The target is an ABC transporter family protein from Alphaproteobacteria.

Target sequence: MFEMKRVNVYRGTQHILHDIDLKILPGRFTALIGPNGSGKSTLLSSMANTVAIQSGHVELGSKQLVSYSRRELARQMAFLPQHVHTPVGMSVRELLAQGRFPWRSWLGGWSSEDEDAVSRAVALCGIEQLIDRPLQSLSGGQLQRAWIAMTLVQDTPVILLDEPTTFLDVANQLSLLDLLSVLRDAGRTVVAILHDLNQAARYADQLVMLKDGRVVAEGATQHVFNVPNIDKVFSVRSRMLDDPETGIAMCIASSWA

Starting nanobody, numbered sequentially along the chain: QVQLVESGGGLVQAGGSLRLSCAASGRTSRLIEMGWFRQAQGKEREFVATIILKLGSGYYTNSVKGRFTISRDDATNTVYLQMNSLKPEDTAIYYCAADRGSSGGYLTSASGVDYWGQGTQVTVSS

All structures here are computed, and every statement about binding is a prediction drawn from them, not a measurement.

The first mutant is I32L/G101F/Y106P. In the starting binder, I32 rests against the target's D185, G101 grazes A186, and Y106 lies on R120 while hydrogen bonding to D155 and R188. The combination is predicted to be very harmful, and no reliable complex emerges. Proline removes the ring and hydroxyl at 106 and constrains CDR3, a plausible cause, though the other mutations may contribute.

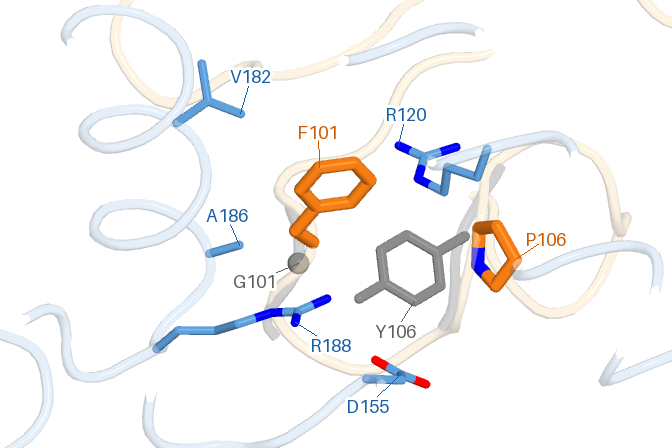
Y106P and G101F near target R120, D155 and A186, with old side chains gray, new ones orange and target residues blue. Only one of the repeated predictions is pictured each time, with dashes for its possible hydrogen bonds; the text counts only contacts that most of the models share.

S103R/Y106F changes a binder serine with no stable contact and the tyrosine that bonds to target D155 and R188. It ranks higher and becomes the running best. R103 makes a backbone hydrogen bond to target R188, and F106 settles against R120, A123 and L124, while binder K54 loses its salt bridge to D185 and gains contact with D178. A ring without a hydroxyl may suit this largely nonpolar patch, but the credit cannot be divided.

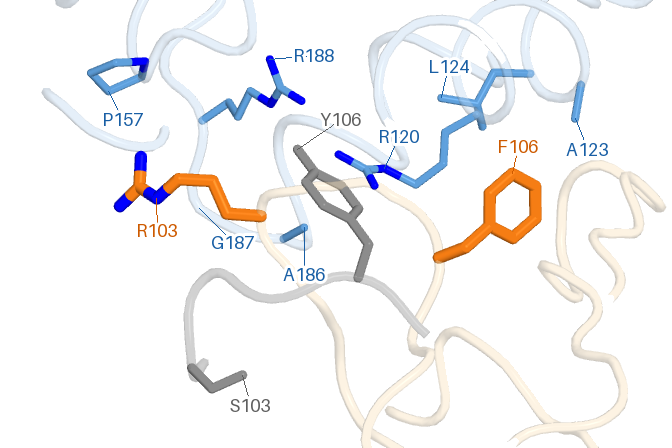
Y106F and S103R beside target R120, A123, L124 and R188.

In L55I/Y59F/S102H, the binder's L55 starts on target D178, L179 and V182, Y59 on S119 and R120, and S102 at the edge of A186. Predicted affinity is essentially unchanged, and the mutations are not kept. I55 loses V182, while F59 and H102 keep their predecessors' contacts, suggesting that the hydroxyl at 59 matters little.

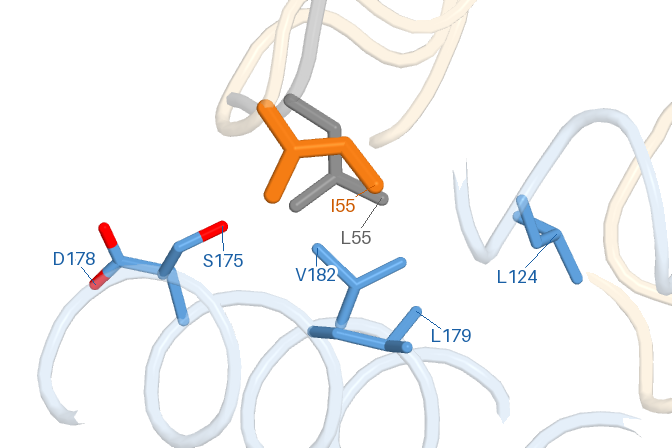
L55I near target D178, L179 and V182.

G104R puts a long, charged side chain on a binder glycine whose backbone hydrogen bonds to target R120. It is predicted to be harmless but no improvement, so the glycine stays. R104 preserves that bond and forms a salt bridge with target D155. Burying charges costs hydration, which may cancel the gain.

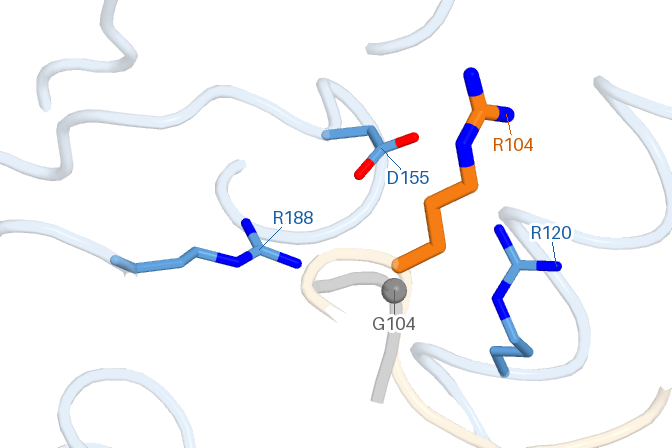
G104R with target R120, D155 and R188.

I32N/R103L/F106I alters the binder's contact with target D185, its backbone bond to R188, and its ring on R120, A123 and L124. It ranks far lower, without a dependable binding mode. Isoleucine may cover that patch less well than a flat ring, though any of the mutations could be responsible.

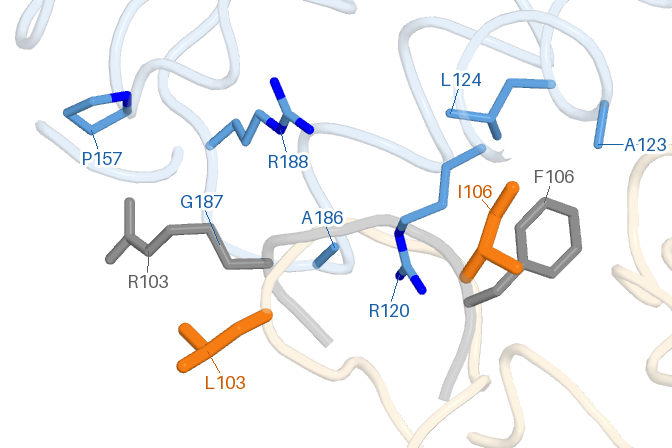
F106I and R103L near target R120, A123, L124 and R188.

L55I/R103F/F106P changes the leucine on target D178, L179 and V182, the arginine bonded to R188, and the same phenylalanine. It is expected to reduce affinity sharply, and the binder cannot be placed with confidence. L55I was tolerated in an earlier combination, so suspicion falls on CDR3, especially the proline.

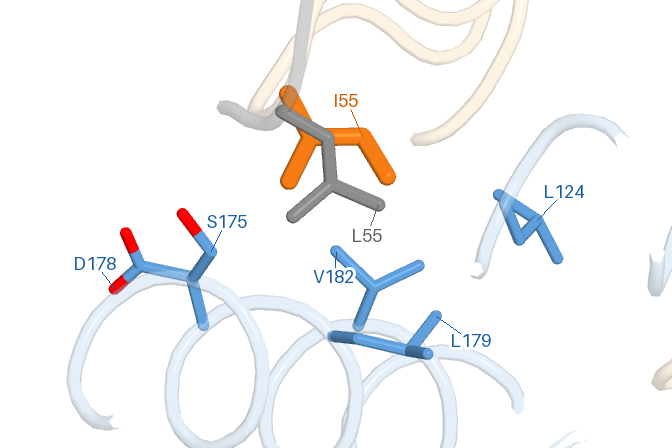
L55I alongside target D178, L179 and V182.

With L55V/Y59L/F106I, the binder gets smaller side chains against target D178, L179 and V182, against S119 and R120, and on the R120/A123/L124 patch. Predicted affinity is much lower, again with no trustworthy pose. Each collapse so far includes loss of the ring at 106, although never by itself.

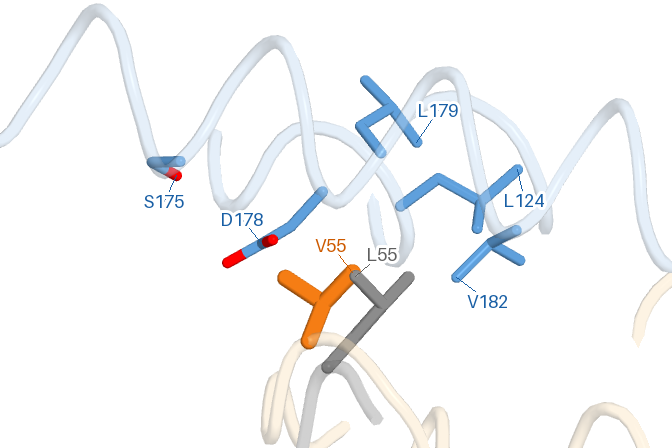
L55V facing target D178, L179 and V182.

R103F alone replaces the binder arginine that makes a backbone bond to target R188. It ranks level with the running best and is set aside. F103 leans on target P157 and R188 instead. The charge at 103 thus appears dispensable, which points further toward the proline as the problem in L55I/R103F/F106P.

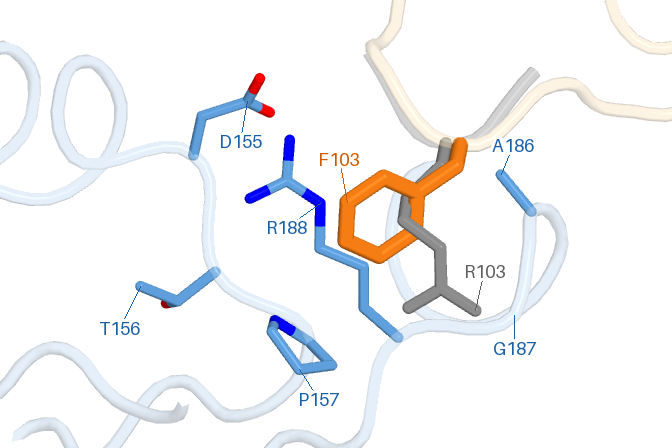
R103F near target P157 and R188.

G105L adds a side chain at a CDR3 position that has no lasting contact with the target. It is predicted to boost binding greatly and becomes the running best. L105 nestles among target L124, V182 and A186, and binder F106 gains a backbone hydrogen bond to R120 as R103 loses its bond to R188. The gain belongs to this one mutation, probably because leucine fills a hydrophobic hollow that glycine left empty.

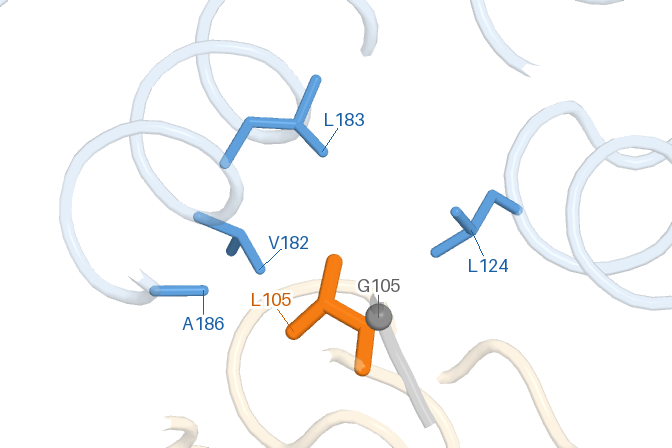
G105L among target L124, V182, L183 and A186.

Y59N/L105I/F106L changes the binder's tyrosine on target S119 and R120, the new leucine in the hollow, and the ring on R120, A123 and L124. The mutant ranks far lower. N59 only brushes S119. I105 touches V182, L183 and A186 and makes a backbone bond to R120, but misses L124, while L106 loses A123 and its own backbone bond. Shape seems to matter as well as hydrophobicity, though the losses cannot be separated.

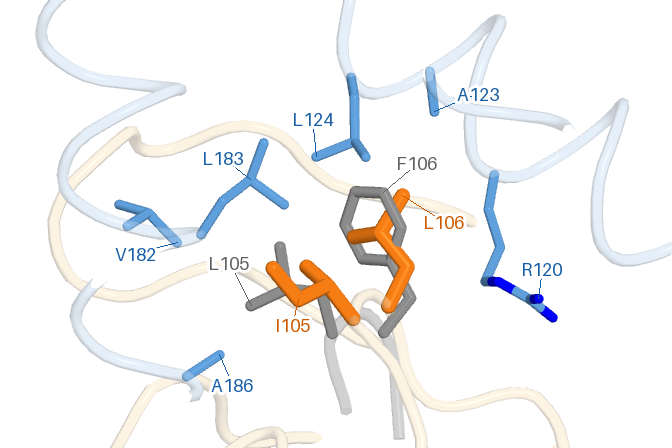
L105I and F106L against target R120, A123, L124, V182 and A186.

L55R introduces a charge where the binder's leucine meets target D178, L179 and V182. It is predicted to be severely harmful, leaving no credible complex. Although D178 offers an opposite charge, the site probably needs a compact nonpolar group against L179 and V182, consistent with the earlier tolerance of isoleucine.

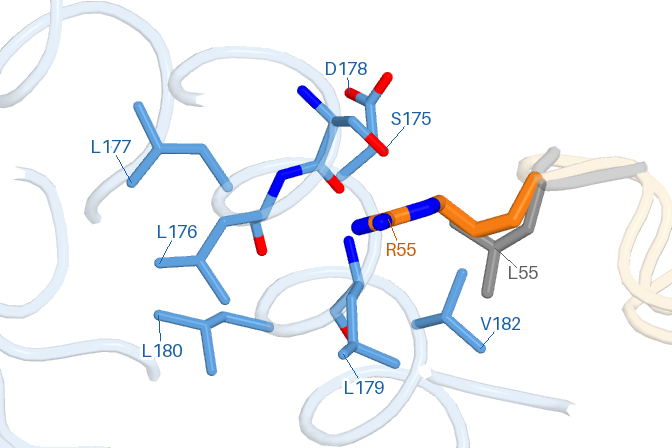
L55R laid onto the earlier design's pose, near target D178, L179 and V182.

S57P replaces a CDR2 serine that hydrogen bonds to the backbone of target A123. Predicted affinity is lower, so the serine stays. P57 makes only glancing contact with A123, although binder K54 regains its salt bridge to D185. The lost bond or proline's restriction of the loop could explain the decline.

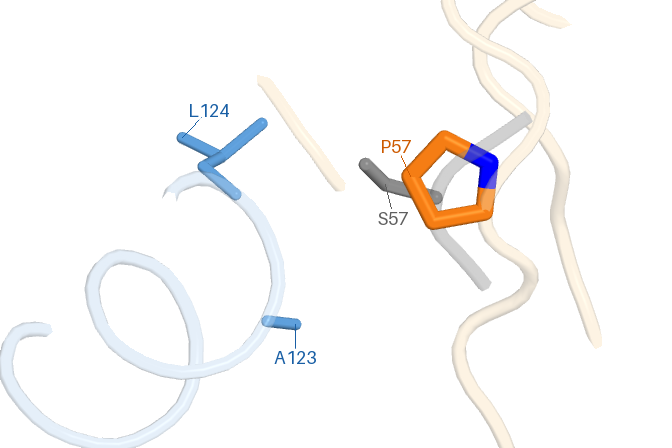
S57P beside target A123 and L124.

S57V/D99G/G104R changes that same serine on target A123, along with two CDR3 residues that now lack steady contacts. It is expected to enhance affinity and becomes the running best. V57 just skims A123, and G99 makes no stable contact. R104 lies along target R120 and forms salt bridges with E113, D116 and D155, despite the nearby positive charges of target R100 and R120. Binder R103 also pairs with D155, and Y59 reaches A123.

The new charge pairs may help, but G104R alone was neutral in an earlier background, so no single mutation earns the credit. Since valine also gives up the serine's hydrogen bond, proline's rigidity now looks the likelier problem in S57P.

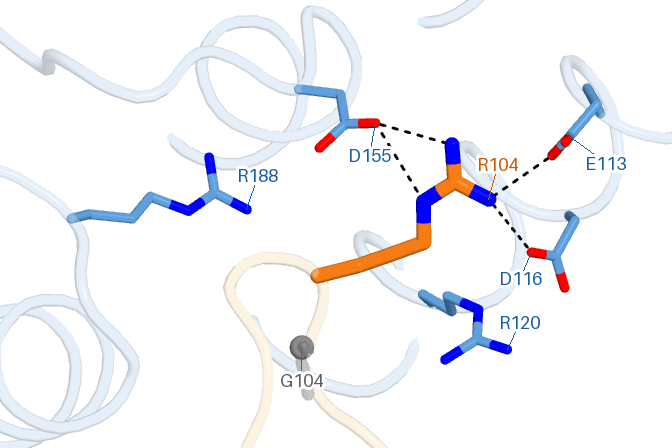
G104R with target E113, D116, R120 and D155.

R103F/R104T removes both binder arginines, the first contacting target D155, T156, P157 and R188, the second E113, D116, D155 and R120. It ranks about the same, and the arginines are retained. F103 covers D155 through P157 and keeps a backbone bond to R188, while T104 touches only R120. The salt bridges disappear, as do the hydrogen bonds from binder L105, F106 and T108 to R120. The contacts do not readily explain the tie, but those salt bridges appear replaceable.

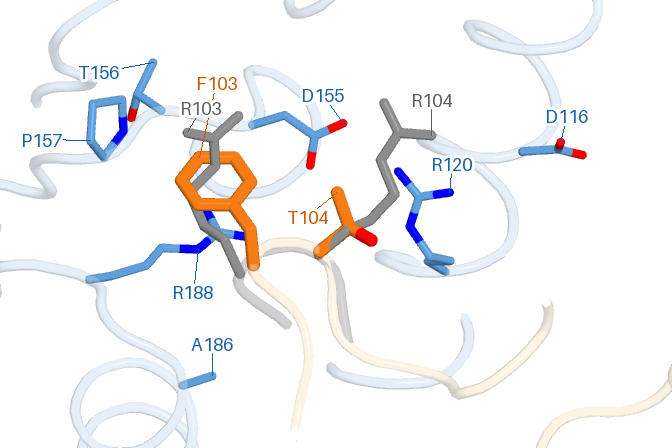
R103F and R104T near target R120, D155, P157 and R188.

I32E/L55F/F106D acts on the binder's isoleucine at target D185 and A186, its leucine at D178, L179 and V182, and its ring at R120, A123 and L124. It is predicted to diminish binding drastically, and no convincing pose remains. Glutamate may repel D185, phenylalanine may crowd the leucine's site, and aspartate suits a nonpolar patch poorly.

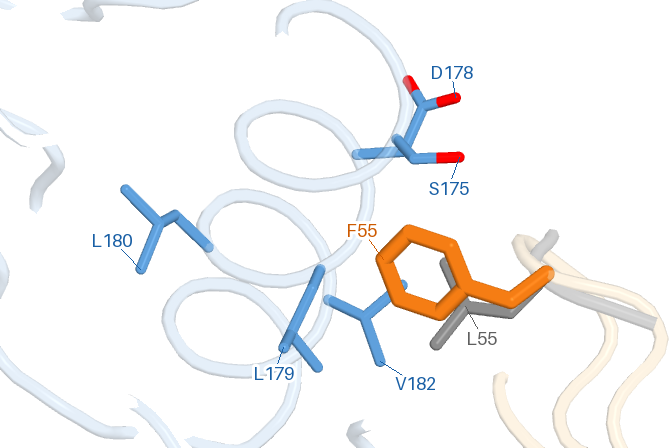
L55F laid onto the earlier design's pose, near target D178, L179 and V182.

V57I/F106S enlarges the binder valine that skims target A123 and shrinks the phenylalanine on R120, A123 and L124. Predicted affinity is far lower. I57 reaches A123 and L124, but S106 has no steady contact, and the interface rearranges: binder E33 pairs with target R120 and Y59 bonds to D116, while K54 and R103 lose their links to S181 and D155. Loss of the ring is the likeliest cause.

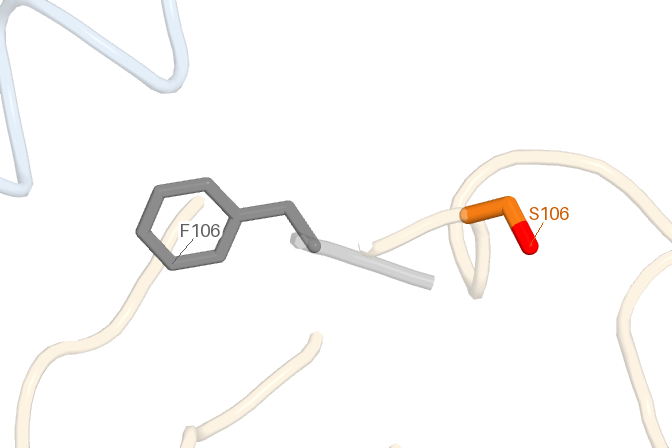
F106S, with the old binder laid onto the new pose and no target residue close enough to draw.

The best design overall is S57V/D99G/S103R/G104R/G105L/Y106F, which ranks far higher than the start and has a confidently predicted interface.

Final sequence: QVQLVESGGGLVQAGGSLRLSCAASGRTSRLIEMGWFRQAQGKEREFVATIILKLGVGYYTNSVKGRFTISRDDATNTVYLQMNSLKPEDTAIYYCAAGRGSRRLFLTSASGVDYWGQGTQVTVSS

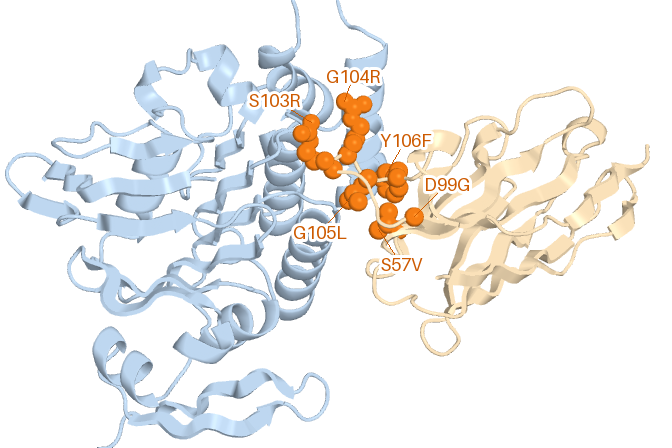
The final complex, with the target pale blue, the binder pale orange and side chains that differ from the start as orange spheres.

The predictions favor nonpolar coverage of the target's helices around A123, L124, L179 and V182. Binder position 105 has the clearest evidence, with leucine filling the hollow lined by L124, V182, L183 and A186. Position 106 favors an aromatic ring against R120, A123 and L124, and every mutant lacking one ranks far lower, though all carry other mutations. Position 55 suits leucine, or probably isoleucine, against L179. Around these, the best design keeps binder I32 on D185 and A186, I52 and K54 on V182, and an aromatic residue at 59 over S119 and R120, with hydrogen bonds from CDR3 to R120.

Binder positions 103 and 104 are more permissive: arginines can pair with the target's acidic residues, but phenylalanine and threonine together are predicted to serve as well. The predictions argue against arginine at 55, proline at 57, and any loss of the ring at 106.